# Antibody Fv variants against a VapC family toxin

The target was a type II toxin-antitoxin system VapC family toxin from Verrucomicrobiae.

Target sequence: MKVLVDSHIAVWWLDDPSRLSQRAREVIADPANEVFLSAATVWELGLKIAKGKLLMPVDFTDVLREDGFSDLPITVDHANASIHLPRHHGDPFDRLLIAQAIVDDLVLITRDAAMFEYELALLKG

Starting Fv, with heavy (HC) and light (LC) chains each numbered sequentially: VH: EVKLVESGEGLVKPGGSLKLSCAASGFDFSRKIMSWVRQTPEKRLDWVAYISGSGNYIYYADTVKGRFTISRDNARNTLYLQMSSLKSEDTAMYYCTRGRGLGLLNQFAVWGTGTTVTVSS VL: DIVMTQSQKFMSTSVGDRVSVTCKASQNVKNYLAWYQQKSGQSPKVVIYSASNRYSGVPDRFTGSGSGTDFTLTISNVQSEDLAEYFCHQSLQRPLTFGGGTKLEIK

Co-folded model of the target and the binder:
């Protein structure tokens, strides 16, 4: 399957994967699955690290790539889709993730209840 | 079997140069963060440098920045360390290391056997 | 730089005893802490990662504990083959840094 992780799932995978649901851990760890890391997530986490709001390795992108994560760039189609989302969620980074999951037909792994209000494939993290 | 074998040991004078190599086998080298770590005669472990699988992200310890260059040849499964402007404090056993897999941060999960660099006049 | 301090350079123990090696970080490193074992004439090898997880093949007598700044490697029922130097290591922030090491001697 093709999955997209949100920022909290990515952080927990790095900090302590045991904090994730068993299903989320199994899906992320299985080399048969394609696991994506969004440019939106990299930007969001990088901003928090730079502001001192989050402690995590500054090279976290390379660590996730070593774990088998594939890059997911933001396209114009992703940006346009995010503009037209219903207003269940106001955070622009999360709106971009939802849009990417819809446009690219990805299963979004998340624990955020607001994301379950959208019409997309979800996996509870 | 995962294997890392360093080579290029040498005795050099201060200001000299030396190139170390690390032959990797038993894993997908091109997808792994690789590092150099050195151990001084006093047994202190110092991180020297690391390089991403693609080679696009390279980081050095301040003590070697500008003097050492880490590189990789993914076609040959080989990691390199070009050392220049060598100082006596660079004397150490140099280890090639690989990060671990799946979801856990351990930058030095696999270690080579080491190669010795001695800098003395 | 995050300084990793192992306050005891040497420790003596007997087979069957329980020994604890301590490590203090100068800043919060969360659980980005590993323990390495180095036997004489050998390369270091990882025994504990993420502060408390045993690496594959490590006996269950090795346990890691702590988080943030204060960490402990405990060896229960010490065996003669546990004669080694033990290093802590933080992987949260560059430069990646190690403790000074603790040499465990078996009487």
């Amino acid at each position: 399957m093709k999955v997209l992780v949100d920022s909290h799932i990515a952080v927990w995978w790095l900090d302590d994967p045991s904090r994730l649901s068993q299903r989320a851990r199994e899906v992320i760890a299985d080399p048969a699955n394609e696991v994506f890391l969004s440019a939106a997530t990299v930007w969001e986490l990088g901003l928090k690290i730079a502001k001192g709001k989050l402690l995590m390795p500054v090279d976290f992108t390379d660590v996730l790539r070593e774990d088998g994560f594939s890059d997911l760039p933001i396209t114009v189609d992703h940006a346009n889709a995010s503009i037209h989302l219903p207003r269940h969620h106001g955070d622009p980074f999360d709106r971009l993730l939802i849009a990417q999951a819809i446009v690219d037909d990805l299963v979004l792994i998340t624990r955020d209840a607001a994301m379950f209000e959208y019409e997309l494939a979800l996996l509870k993290g | 079997e995962v294997k890392l074998v360093e080579s290029g040991e040498g005795l050099v004078k201060p200001g000299g140069s030396l190139k170390l190599s690390c032959a990797a086998s038993g894993f997908d080298f091109s997808r792994k963060i690789m590092s150099w770590v050195r151990q001084t005669p006093e047994k202190r472990l110092d991180w020297v440098a690391y390089i991403s699988g693609s080679g696009n992200y390279i980081y050095y310890a301040d003590t070697v920045k500008g003097r050492f260059t880490i590189s990789r040849d993914n076609a040959r499964n080989t990691l390199y360390l070009q050392m220049s402007s060598l100082k006596s404090e660079d004397t150490a056993m140099y280890y090639c290391t690989r990060g671990r897999g799946l979801g856990l941060l351990n930058q030095f999960a696999v270690w080579g056997t080491g190669t010795t660099v001695t800098v003395s006049s | 730089d995050i300084v990793m301090t192992q306050s005891q350079k040497f420790m003596s123990t007997s087979v069957g005893d329980r020994v604890s090696v301590t490590c203090k970080a100068s800043q919060n490193v969360k659980n980005y802490l590993a323990w390495y074992q180095q036997k004489s004439g050998q390369s270091p090898k990882v025994v504990i990662y993420s502060a408390s997880n045993r690496y594959s093949g490590v006996p269950d007598r090795f346990t890691g504990s702590g988080s943030g700044t204060d960490f402990t490697l405990t060896i229960s029922n010490v065996q003669s083959e546990d004669l080694a130097e033990y290093f802590c290591h933080q992987s949260l922030q560059r430069p990646l840094t190690f403790g000074g090491g603790t040499k465990l001697e078996i009487k």

All structures and binding outcomes were predictions drawn from modeled interfaces, not measurements.

## HC S52→Y, G103→M and Q107→R

In the starting design, HC S52 grazed target D62, the HC G103 backbone hydrogen-bonded to target D67, and HC Q107 had no stable contact. The triple swap ranked lower and was dropped. It could not be placed reliably on the target, leaving the cause unresolved.

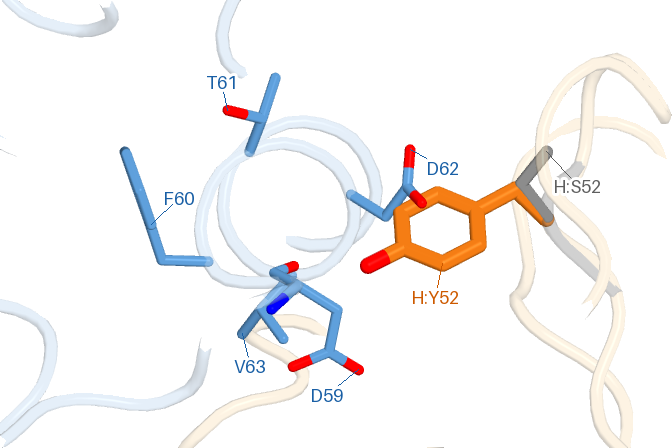
HC S52→Y overlaid on the earlier pose near target D59–V63, with the old side chain gray, the new orange and target residues blue. Dashes in these pictures mark polar contacts in a single prediction; only those that persist from model to model count as bonds in the text.

## HC G99→R, HC N106→R and LC N31→K

HC G99 brushed target E66, HC N106 lacked a steady partner, and LC N31 hydrogen-bonded to the target D15 backbone. Predicted binding was stronger, and this variant became the current lead.

Each new side chain formed salt bridges: HC R99 with target D59, HC R106 with target E66 and D67, and LC K31 with target D15. Positive charge probably complemented this acidic surface.

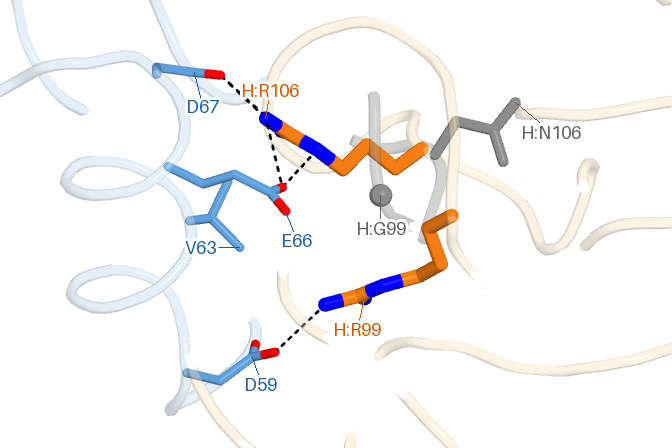
HC N106→R and G99→R with target D59, V63, E66 and D67.

## HC G103→T, L104→I and L105→F

HC L104 packed against target L14, M56, P57 and V63 and shared a backbone hydrogen bond with L14, while HC G103 and L105 made only light contact. The variant was a poorer predicted binder and was discarded.

HC T103 bonded to the target L14 backbone, but HC I104 shifted to target L14, D15 and P17, and HC F105 found no partner. Leaving the hydrophobic patch may have been costly, as may the lost bridge between HC R106 and target E66.

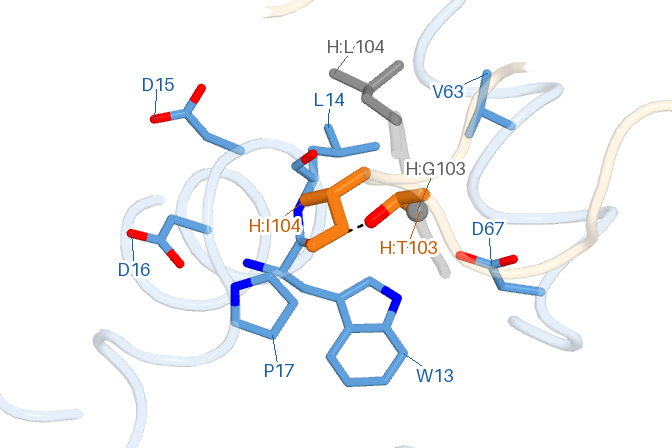
HC L104→I and G103→T near target W13–P17, V63 and D67, with the old binder overlaid on the new pose.

## HC Y59→R and LC Y32→R

HC Y59 skimmed target D62, whereas LC Y32 hydrogen-bonded to target D15 and lay against D15 and P17. These swaps were expected to reduce affinity greatly, so the current lead stood. No dependable pose emerged; added charge possibly could not replace aromatic packing.

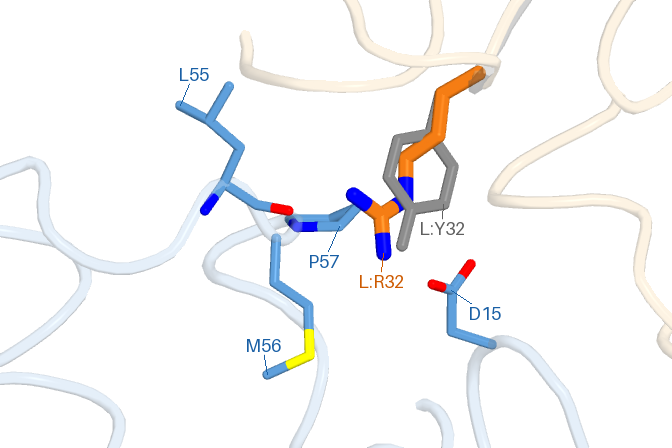
LC Y32→R overlaid on the earlier pose beside target D15 and L55–P57.

## HC L102→Q, LC N28→I and LC R94→F

HC L102 rested on target W13 and LC N28 on target L55, while LC R94 scarcely reached target V58 and D59. The combination ranked higher and was carried forward.

LC F94 packed against target V58 and D59, whereas HC Q102 and LC I28 made only glancing contacts. The new ring plausibly helped, although no swap was tested alone.

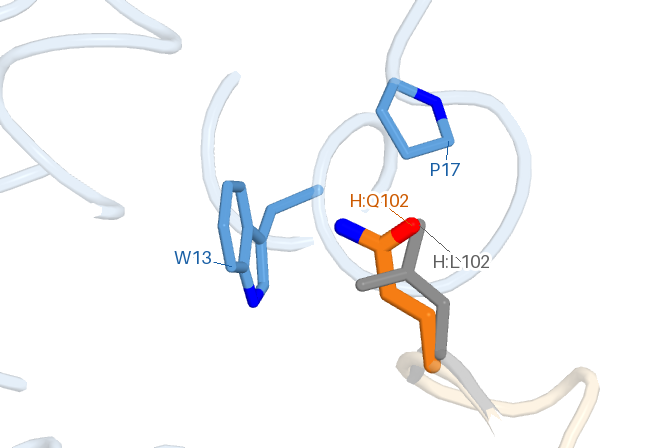
HC L102→Q with target W13 and P17.

## HC Y57→N

HC Y57 lay against target D62. Its replacement was predicted to be advantageous and was kept. HC N57 retained that contact and added a hydrogen bond, suggesting that a compact amide suited the carboxylate better than a ring did.

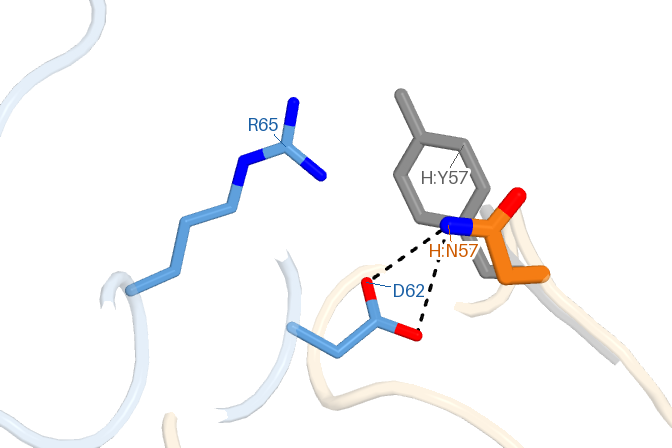
HC Y57→N with target D62 and R65.

## HC I33→D

HC I33 packed against target D62, V63 and E66, and its backbone hydrogen-bonded to E66. With aspartate, predicted binding was far weaker, and isoleucine stayed. The pose was uncertain, but the swap probably sacrificed nonpolar packing and brought like charges together.

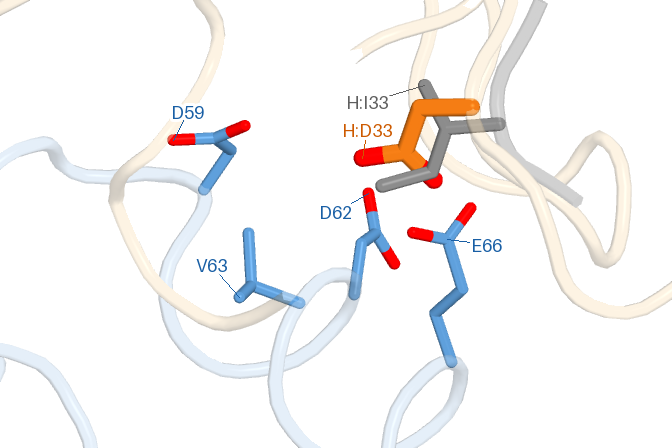
HC I33→D overlaid on the earlier pose near target D59, D62, V63 and E66.

## HC R106→N

This swap restored the starting residue where HC R106 bridged target E66 and D67. The variant ranked lower, so arginine was retained. HC N106 made no lasting contact, which supported a contribution from the arginine's salt bridges.

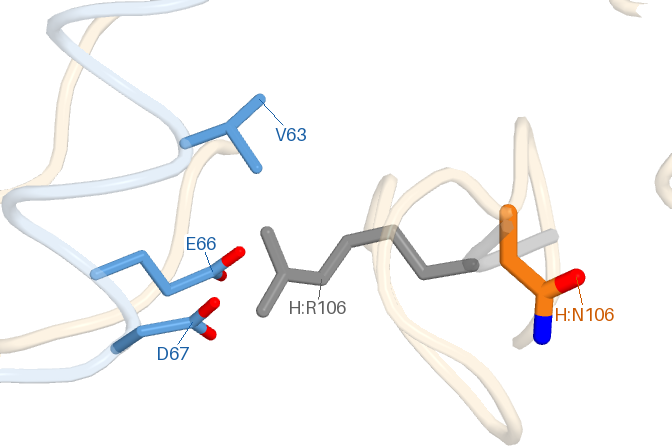
HC R106→N with target V63, E66 and D67.

## HC R31→F and I58→K

HC R31 lightly touched target R65, E66 and G68, and HC I58 had no consistent contact. Together the swaps were expected to enhance affinity, and both entered the current lead.

HC F31 only grazed target E66, and HC K58 engaged nothing steadily. The contacts did not explain the gain.

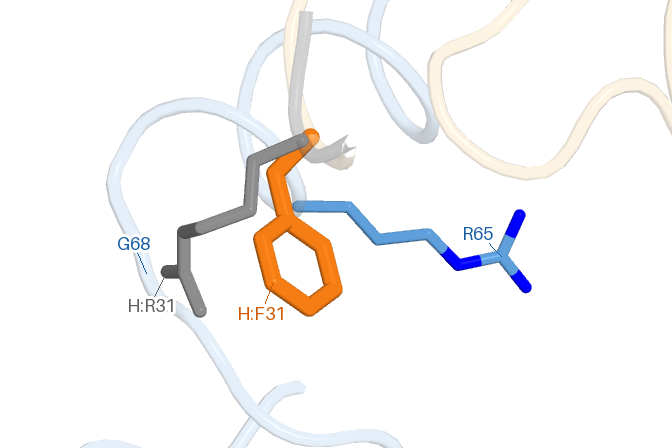
HC R31→F with target R65 and G68.

## HC I33→L

In the current lead, HC I33 sat against target D62 and V63. Its isomer leucine was predicted to be severely damaging and was not adopted.

HC L33 kept those contacts and also reached target E66, so local packing did not account for the drop. Elsewhere, HC Q102 lost its bond to target W13, and HC L104 its packing with target M56. The different branching may have displaced the binder.

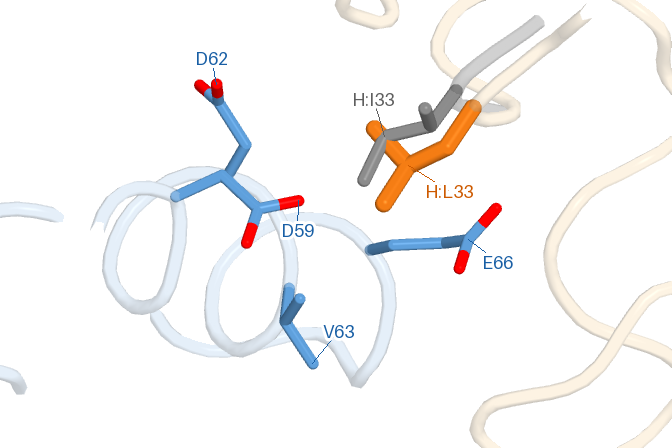
HC I33→L with target D59, D62, V63 and E66.

## HC L104→Y

HC L104 occupied the patch formed by target L14, M56, P57, F60 and V63. Tyrosine gave a better predicted binder, which became the current lead.

HC Y104 preserved that packing and the backbone bond to target L14, adding hydrogen bonds to target D59 and the backbones of P57 and F60. Its ring apparently filled the nonpolar site while its hydroxyl reached polar groups that leucine could not bond with.

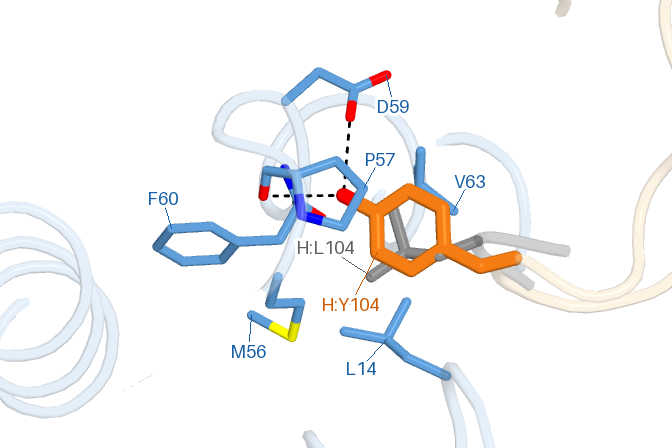
HC L104→Y with target L14, M56, P57, D59, F60 and V63.

## HC Y104→L, L105→S and R106→N

HC Y104 filled the hydrophobic patch, HC L105 touched target P17, and HC R106 paired with target E66 and D67. The variant ranked far lower and was set aside.

HC L104 lacked tyrosine's side-chain hydrogen bonds, and HC S105 and N106 had no stable partners. The drop exceeded that seen earlier for HC R106→N alone, suggesting cumulative losses.

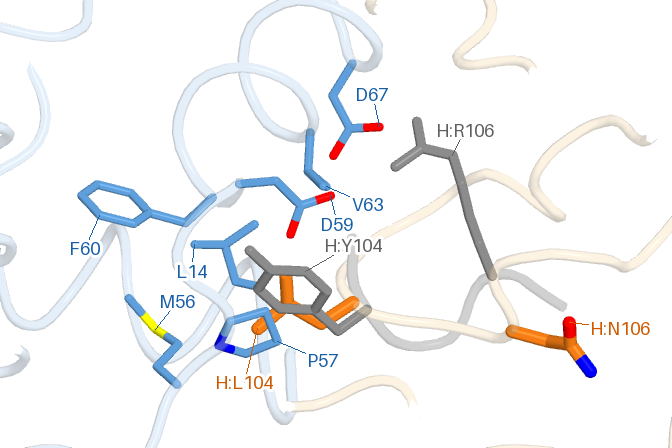
HC Y104→L and R106→N with target L14, M56, P57, D59, F60, V63 and D67.

## HC Q102→P, Y104→L and R106→N

HC Q102 contacted target W13 and bonded to its backbone, while HC Y104 and R106 held the hydrophobic patch and acidic pair. Predicted binding was much weaker, leaving the current lead unchanged.

HC P102 merely brushed target D67, HC N106 was disengaged, and HC L104 lacked the backbone bond to target L14. Proline may have distorted the loop, compounding the reversions.

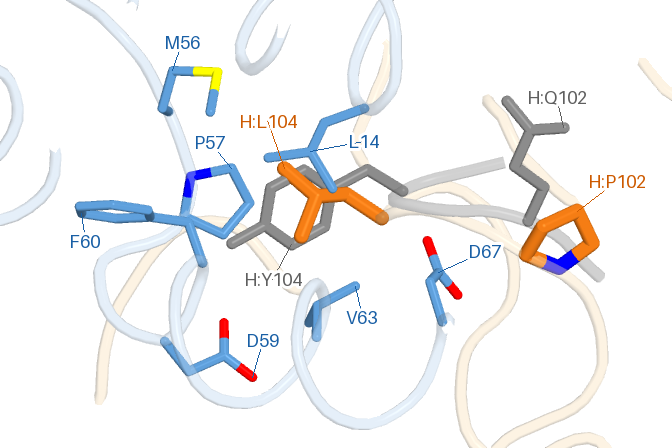
HC Y104→L and Q102→P with target L14, M56, P57, D59, F60, V63 and D67.

## HC Y50→D, S52→R and Y104→R

HC Y50 hydrogen-bonded to target D59 and D62, HC S52 rested against target D62, and HC Y104 covered the hydrophobic patch. This variant was a far poorer predicted binder and was rejected.

No reliable pose was obtained. Aspartate beside target acids and arginine in a nonpolar site were both plausible liabilities.

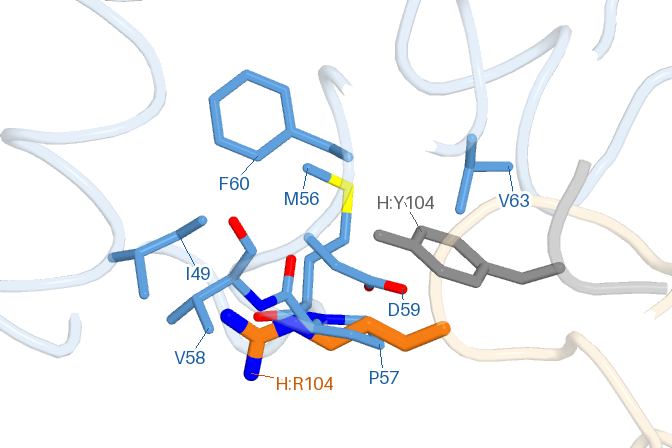
HC Y104→R overlaid on the earlier pose near target I49, M56–F60 and V63.

## HC S52→Y and R106→Y

HC S52 contacted target D62, and HC R106 bridged target E66 and D67. The paired swaps were expected to reduce affinity sharply, and neither was kept.

HC Y52 gained a hydrogen bond to target D59, but HC Y50 lost its own, and HC Y106 made no steady contact. Crowding near HC Y50 probably added to the loss of salt bridges.

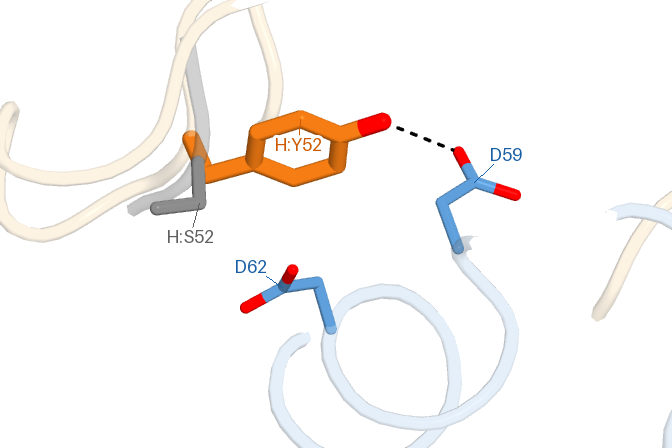
HC S52→Y with target D59 and D62.

## Final design and target preferences

The best design ranked far higher than the start and had a confidently predicted interface. It carried HC R31→F, Y57→N, I58→K, G99→R, L102→Q, L104→Y and N106→R, with LC N28→I, N31→K and R94→F.

Final sequences: VH: EVKLVESGEGLVKPGGSLKLSCAASGFDFSFKIMSWVRQTPEKRLDWVAYISGSGNNKYYADTVKGRFTISRDNARNTLYLQMSSLKSEDTAMYYCTRRRGQGYLRQFAVWGTGTTVTVSS VL: DIVMTQSQKFMSTSVGDRVSVTCKASQIVKKYLAWYQQKSGQSPKVVIYSASNRYSGVPDRFTGSGSGTDFTLTISNVQSEDLAEYFCHQSLQFPLTFGGGTKLEIK

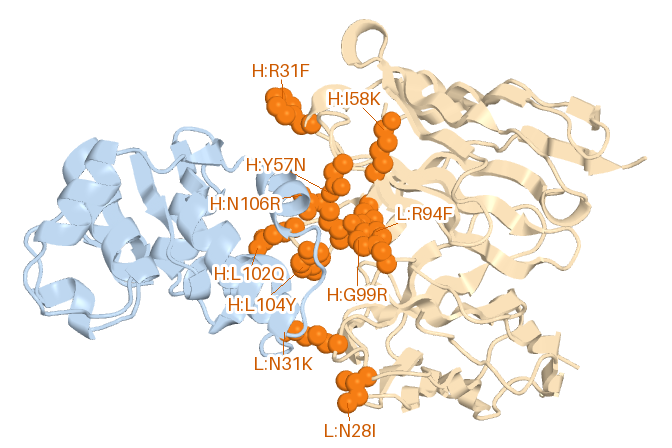
The final complex, with the target pale blue, the binder pale orange and side chains differing from the start as orange spheres.

In single swaps, the predictions favored tyrosine at HC 104 to pack and hydrogen-bond in the hydrophobic patch, arginine at HC 106 facing target E66 and D67, a small amide at HC 57 beside target D62, and isoleucine at HC 33 against target V63. The modeled interface also relied on cationic LC K31 at target D15, polar HC Q102 at target W13, and aromatic HC Y50, LC Y32 and LC F94, although their individual effects were not isolated.

The predictions disfavored aspartate or even leucine at HC 33, and loss of charge at HC 106. Combinations that enlarged HC S52 or G103, or replaced HC Y50, HC Y104 or LC Y32, also ranked lower. Overall, they favored positive charge where it reached target acids without displacing a well-packed ring.